Target, a thioesterase from Mycobacteriaceae: MSGYWKAVEVAIPVNMHPVHINSFVTAEIHMLARRAGETVADVRIGAPREPRGDFIAWSASYLPARQMIPA

Starting binder, a nanobody numbered sequentially along its chain: QVQLQESGGGLVQAGGSLRLSCAVSGSTFEEYTMGWYRQAPGKQREFVASILISGFTTYRDSVKGRFTISRDNAKNTVYLQMNSLKPEDTAVYYCNALRSIRPAGGPAGEYWGQGTQVTVSS

The two are predicted to dock like this:
Amino acid sequence: MSGYWKAVEVAIPVNMHPVHINSFVTAEIHMLARRAGETVADVRIGAPREPRGDFIAWSASYLPARQMIPA
Amino acid sequence: QVQLQESGGGLVQAGGSLRLSCAVSGSTFEEYTMGWYRQAPGKQREFVASILISGFTTYRDSVKGRFTISRDNAKNTVYLQMNSLKPEDTAVYYCNALRSIRPAGGPAGEYWGQGTQVTVSS
Repeated sequence: MSGYWKAVEVAIPVNMHPVHINSFVTAEIHMLARRAGETVADVRIGAPREPRGDFIAWSASYLPARQMIPA
Repeated sequence: QVQLQESGGGLVQAGGSLRLSCAVSGSTFEEYTMGWYRQAPGKQREFVASILISGFTTYRDSVKGRFTISRDNAKNTVYLQMNSLKPEDTAVYYCNALRSIRPAGGPAGEYWGQGTQVTVSS
């Protein structure tokens, strides 16, 4: 078990074309990490999970790189 | 505890415009995918538009080109600009907040506003 990877689920519209899943999940993770003051070294996209209305949860994990600290 | 408050509804003539707002309090707005839904009398609630935390937007086909969803993270507010309104757009419009990312196995976070009436007269 890697202590570096964080496991998450990302809500993505159910009608999104499959070719976009990687980029959209990745973009959502980068935005969350940026809010927490982190950069992202890597993202691993998993499988879709249960739908919730017009969104479906995609399993994913990300590897934080370095916490960005304001000067 | 997330709370959503819609505003901006009203009566407007066909071809007109309205801008709906939804102010969010009680949590970190930037963690939520925001959406607009609507429900006309006797019909099921239907999806209108959504905007992800990354800024990606999606729309119901019947409103594409006429409606624009946007968000202002500084004001914790999501907007729906509705142009070229038609009588078919008459409905109660609801703001929705859905947690975009959660820890695996964590609780879902979905919240709804109380709705704002939009009436489009011919």

The site combined target strands, including Ala7 to Pro13 and Phe55, with a helix bearing Phe24, Glu28 and Leu32. The binder's CDR3 paired with the strand backbone, CDR2 lay against the helix, and framework residues met target Asp54. All structures and outcomes here were computed rather than measured. Each candidate was built on the best design so far, called the reference.

## Candidate 1: Glu30Leu

With Glu30Leu in CDR1, predicted affinity roughly matched the reference. Leucine gave up the salt bridge to target Arg35 but still rested against it, suggesting that the charge pair contributed little. The starting design remained the reference.

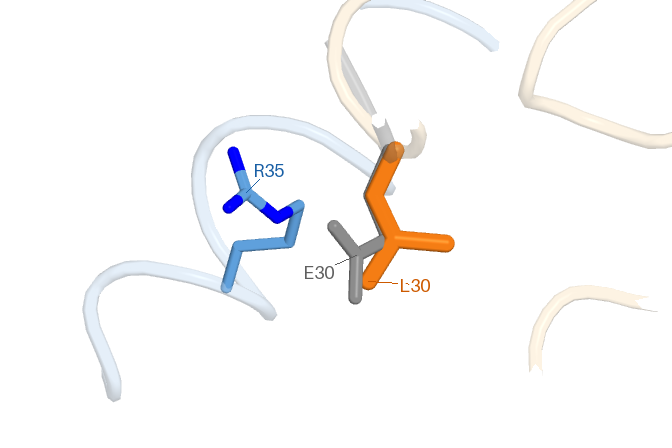
Glu30Leu beside target Arg35, with the old side chain gray, the new one orange and target residues blue. In every panel, a dashed line is a polar contact in that particular model; the discussion ignores those that don't recur across predictions.

## Candidate 2: Ser100Ala

The Ser100Ala form, altered in CDR3, was predicted to perform better than the reference. Alanine kept the backbone hydrogen bond with target Ala11 and lost serine's bond to target Glu28. The hydroxyl may not have repaid the cost of shedding water. This became the reference.

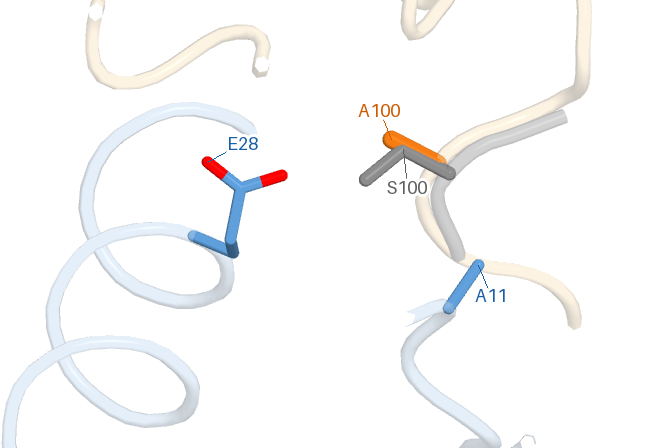
Ser100Ala with target Ala11 and Glu28.

## Candidate 3: Ser54Ala and Ala100Val

Ser54Ala in CDR2 with Ala100Val probably bound far more loosely, according to the model. No reliable complex emerged. The pair removed a hydroxyl that bonded to target Glu28 and added a branched side chain beside target Ala11. Crowding was plausible, but neither mutation was isolated, and both were dropped.

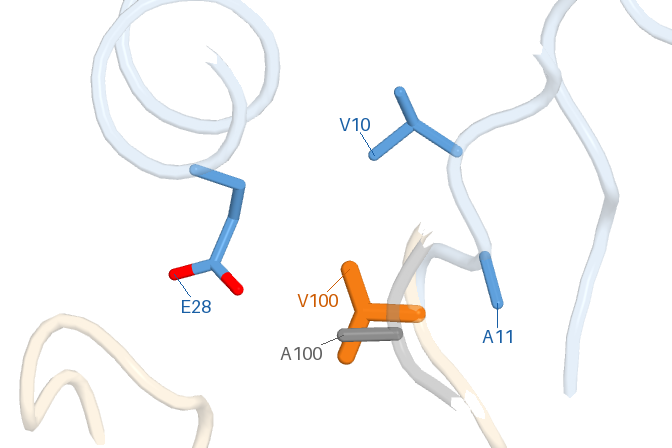
Ala100Val with target Val10, Ala11 and Glu28.

## Candidate 4: Thr33Asp

Predicted binding by the CDR1 variant Thr33Asp trailed the reference by a wide margin. Threonine had leaned on target Phe55, whereas the mutant could not be placed with confidence. A carboxylate was probably a poor partner for that nonpolar ring, and threonine stayed.

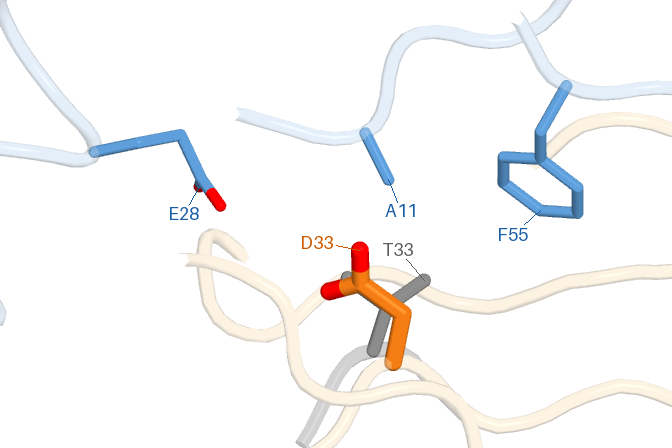
Thr33Asp with target Ala11, Glu28 and Phe55.

## Candidate 5: Leu98Trp

For Leu98Trp in CDR3, the model indicated impaired binding. Tryptophan kept leucine's contact with target Phe55 and also reached target Ala11. Elsewhere, binder Tyr37 lost its hydrogen bond to target Asp54, and binder Thr58 left target Pro13. The larger ring may have pushed the partners apart, and it was not kept.

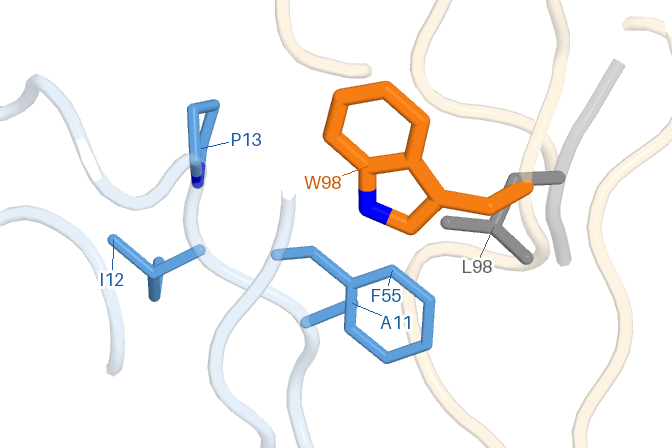
Leu98Trp with target Ala11, Ile12, Pro13 and Phe55.

## Candidate 6: Ile53Val and Ala100Leu

With Ile53Val in CDR2 and Ala100Leu, predicted affinity fell sharply. Ile53 had touched target Glu28, Met31 and Leu32, and Ala100 had paired with target Ala11, but the mutant's placement was uncertain. This second enlargement at position 100 again hinted at limited room, although it too came with another mutation. Neither was retained.

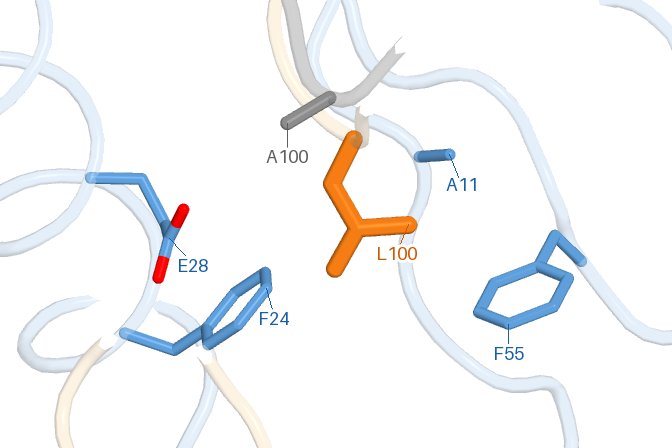
Ala100Leu with target Ala11, Phe24, Glu28 and Phe55.

## Candidate 7: Ser54Asp and Arg99Ala

The form combining Ser54Asp with CDR3's Arg99Ala was expected to perform worse than the reference. The new aspartate met target Phe24, losing serine's contact with target Ala27 and hydrogen bonds to target Glu28. Position 99 only grazed target Ala11 in either form.

The pose shifted too: binder Glu31 replaced Glu30 against target Arg35, forming a salt bridge, while binder Tyr37 left target Asp54. Repulsion from target Glu28 could explain this, though losing the arginine may also have mattered. Both mutations were discarded.

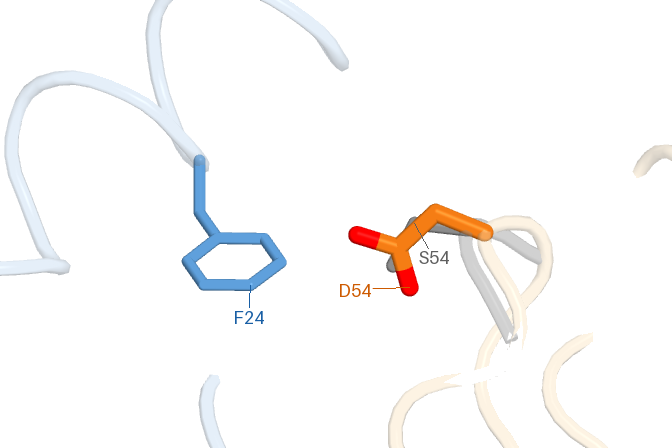
Ser54Asp near target Phe24, with the old binder laid onto the new pose.

## Candidate 8: Ile53Val

Ile53Val alone was predicted to bind more loosely. Valine retained target Leu32 but lost the packing on target Glu28 and Met31 and the backbone hydrogen bond to Glu28. Binder Ile101 also slipped off Glu28. Isoleucine's extra carbon apparently helped seat the loop, so it stayed. The milder loss than in candidate 6 suggested that Leu100 had done additional harm there.

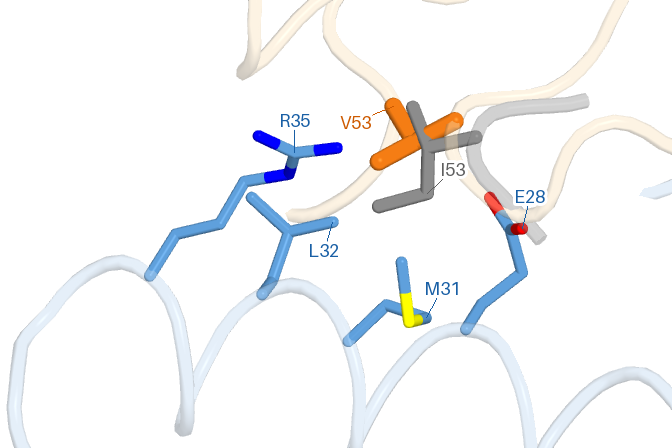
Ile53Val with target Glu28, Met31, Leu32 and Arg35.

## Candidate 9: Ala100Gly

Computed binding by the Ala100Gly variant fell far short of the reference, with no dependable pose. Glycine could in principle still pair with target Ala11, but removing the methyl may have left a gap or made the loop too flexible. Alanine was retained.

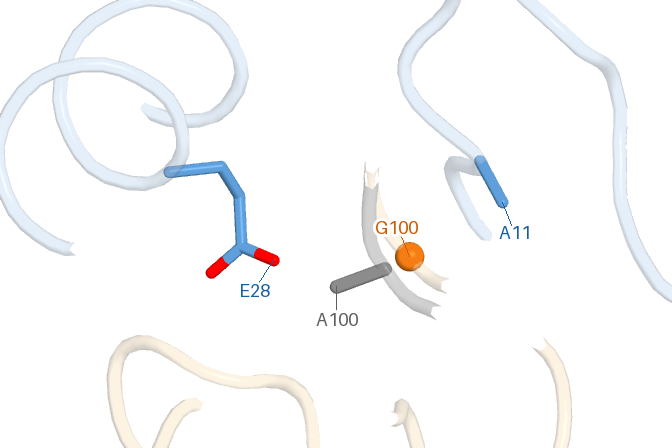
Ala100Gly with target Ala11 and Glu28.

## Candidate 10: Glu30Phe and Ser54Ala

For Glu30Phe with Ser54Ala, the model indicated improved binding. Phenylalanine took over the packing against target Arg35, whose side chain can suit an aromatic ring. Alanine preserved the contact with target Ala27 and the backbone hydrogen bond to target Glu28, losing only the hydroxyl's bond.

Neither mutation could be credited alone, but alanine's acceptability here made Val100 the likelier problem in candidate 3. Both entered the reference.

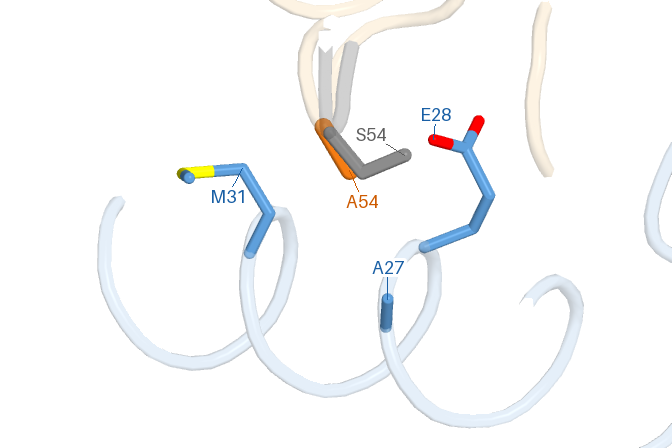
Ser54Ala with target Ala27, Glu28 and Met31.

## Candidate 11: Ile101His

With Ile101His in CDR3, predicted affinity dropped steeply, and no convincing complex formed. Isoleucine had nestled among target Val8, Val10, Glu28, Ile29 and Leu32. A flat, polar ring probably suited this mostly aliphatic pocket poorly, and the reference was unchanged.

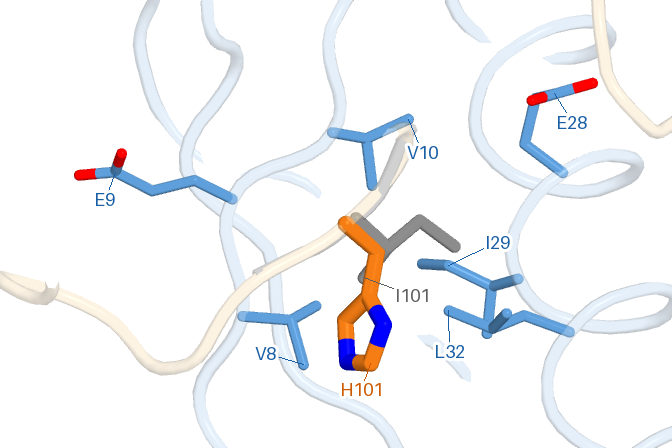
Ile101His with target Val8, Glu9, Val10, Glu28, Ile29 and Leu32.

## Candidate 12: Ile101Val

The Ile101Val form was predicted to outperform the reference. Valine no longer reached target Ile29 but kept the pocket's other contacts. The contacts alone did not explain the gain, though a shorter branched side chain might have fitted with less strain. This became the reference.

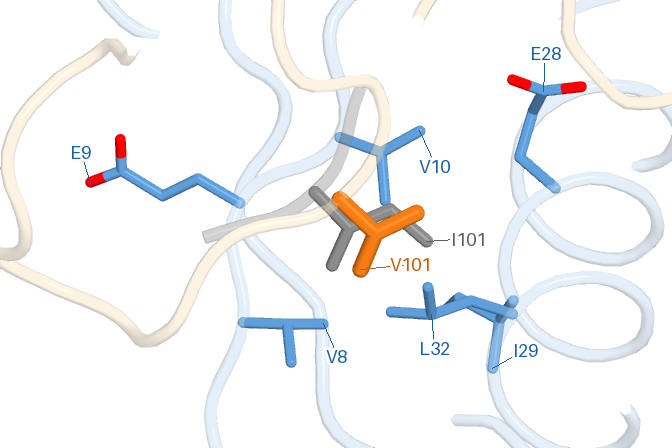
Ile101Val with target Val8, Glu9, Val10, Glu28, Ile29 and Leu32.

## Candidate 13: Thr58Ser

Thr58Ser in CDR2 was probably indistinguishable from the reference in modelled binding. Serine stayed against target Pro13 and added a hydrogen bond to target Asn15. Such a bond may merely replace one with water, and threonine was kept.

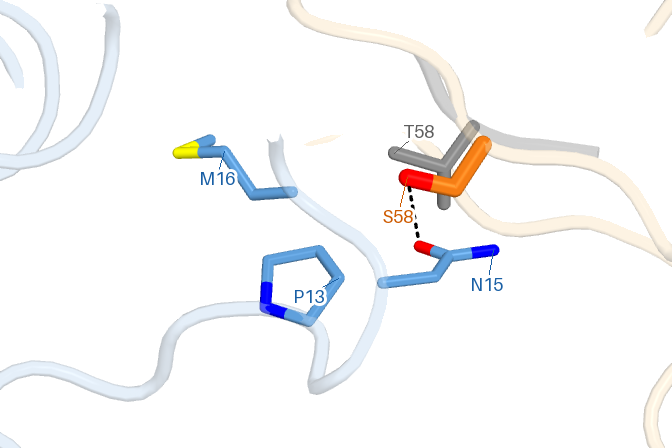
Thr58Ser with target Pro13, Asn15 and Met16.

## Candidate 14: Ala108Gln

Predicted binding by the CDR3 variant Ala108Gln resembled that of the reference. Alanine had no consistent partner, while glutamine reached target Arg52. The added contact seemed too peripheral to matter, and it was not carried forward.

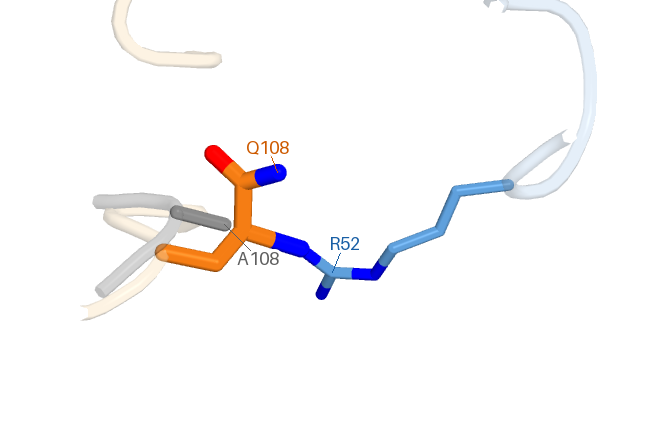
Ala108Gln beside target Arg52.

## Candidate 15: Ile53His

For Ile53His, the model indicated severely impaired binding. Histidine still touched target Glu28 and Met31, but lost target Leu32 and traded the backbone hydrogen bond to Glu28 for a side-chain one. Neighbouring binder Ala54 lost its hold on target Ala27 and Glu28. Like valine, histidine apparently failed to seat CDR2 on the helix, so isoleucine remained.

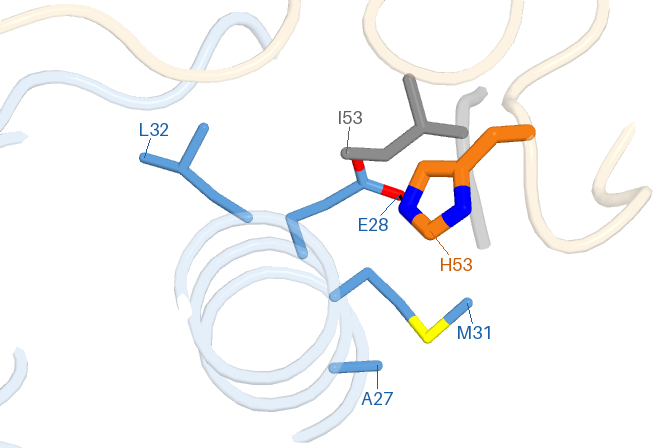
Ile53His with target Ala27, Glu28, Met31 and Leu32.

## Candidate 16: Ala104Arg

With Ala104Arg in CDR3, predicted affinity stayed about level. Arginine kept the packing and backbone hydrogen bond with target Ala7 but lost contact with target Val8. The backbone seemed to matter more than the side chain here, and the reference stood.

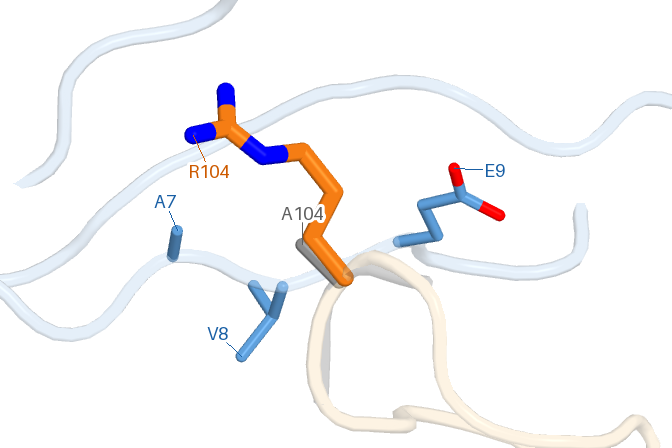
Ala104Arg with target Ala7, Val8 and Glu9.

## Candidate 17: Glu31Asn and Leu52Val

The form carrying Glu31Asn in CDR1 and Leu52Val in CDR2 was predicted to perform far worse. Position 31 still touched target Leu32. Valine kept target Glu28 but exchanged target Pro13 for Phe24, while binder Ile53 left target Leu32 and binder Ala54 left target Ala27. The shorter side chain may have displaced CDR2, although the lost charge could also have contributed. Neither mutation was kept.

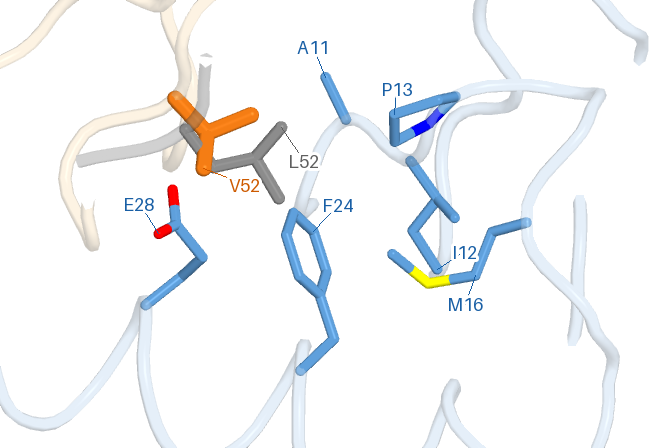
Leu52Val with target Ala11, Ile12, Pro13, Met16, Phe24 and Glu28.

## What the predictions favor

The best design was candidate 12, carrying Glu30Phe, Ser54Ala, Ser100Ala and Ile101Val. It was predicted to bind far better than the start, with moderate confidence in its interface.

Final sequence: QVQLQESGGGLVQAGGSLRLSCAVSGSTFFEYTMGWYRQAPGKQREFVASILIAGFTTYRDSVKGRFTISRDNAKNTVYLQMNSLKPEDTAVYYCNALRAVRPAGGPAGEYWGQGTQVTVSS

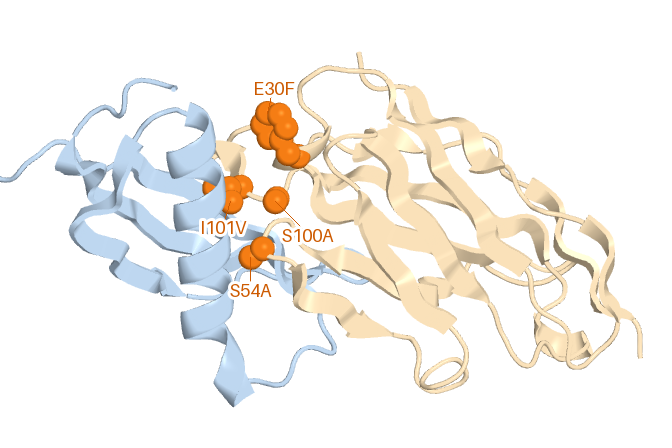
The final complex, with the target pale blue, the binder pale orange and side chains that differ from the start as orange spheres.

The predictions favored a CDR3 whose backbone at positions 100, 102 and 104 paired with target Ala11, Glu9 and Ala7. Alanine did best at 100, and valine at 101, in the pocket between strand and helix. Against the helix, they favored Ile53 in a CDR2 that also held Leu52 and Ala54, with Phe30 on target Arg35, though these last three were never tested alone. Binder Thr33 and Leu98 suited target Phe55, while positions 58, 104 and 108 tolerated the substitutions tried.

The models argued against aspartate at binder position 33, tryptophan at 98, glycine at 100, valine at 53 and histidine at 53 or 101, and less directly against bulk at 100 or negative charge at 54. Overall, they favored closely fitted nonpolar side chains and intact backbone hydrogen bonds over extra polar contacts.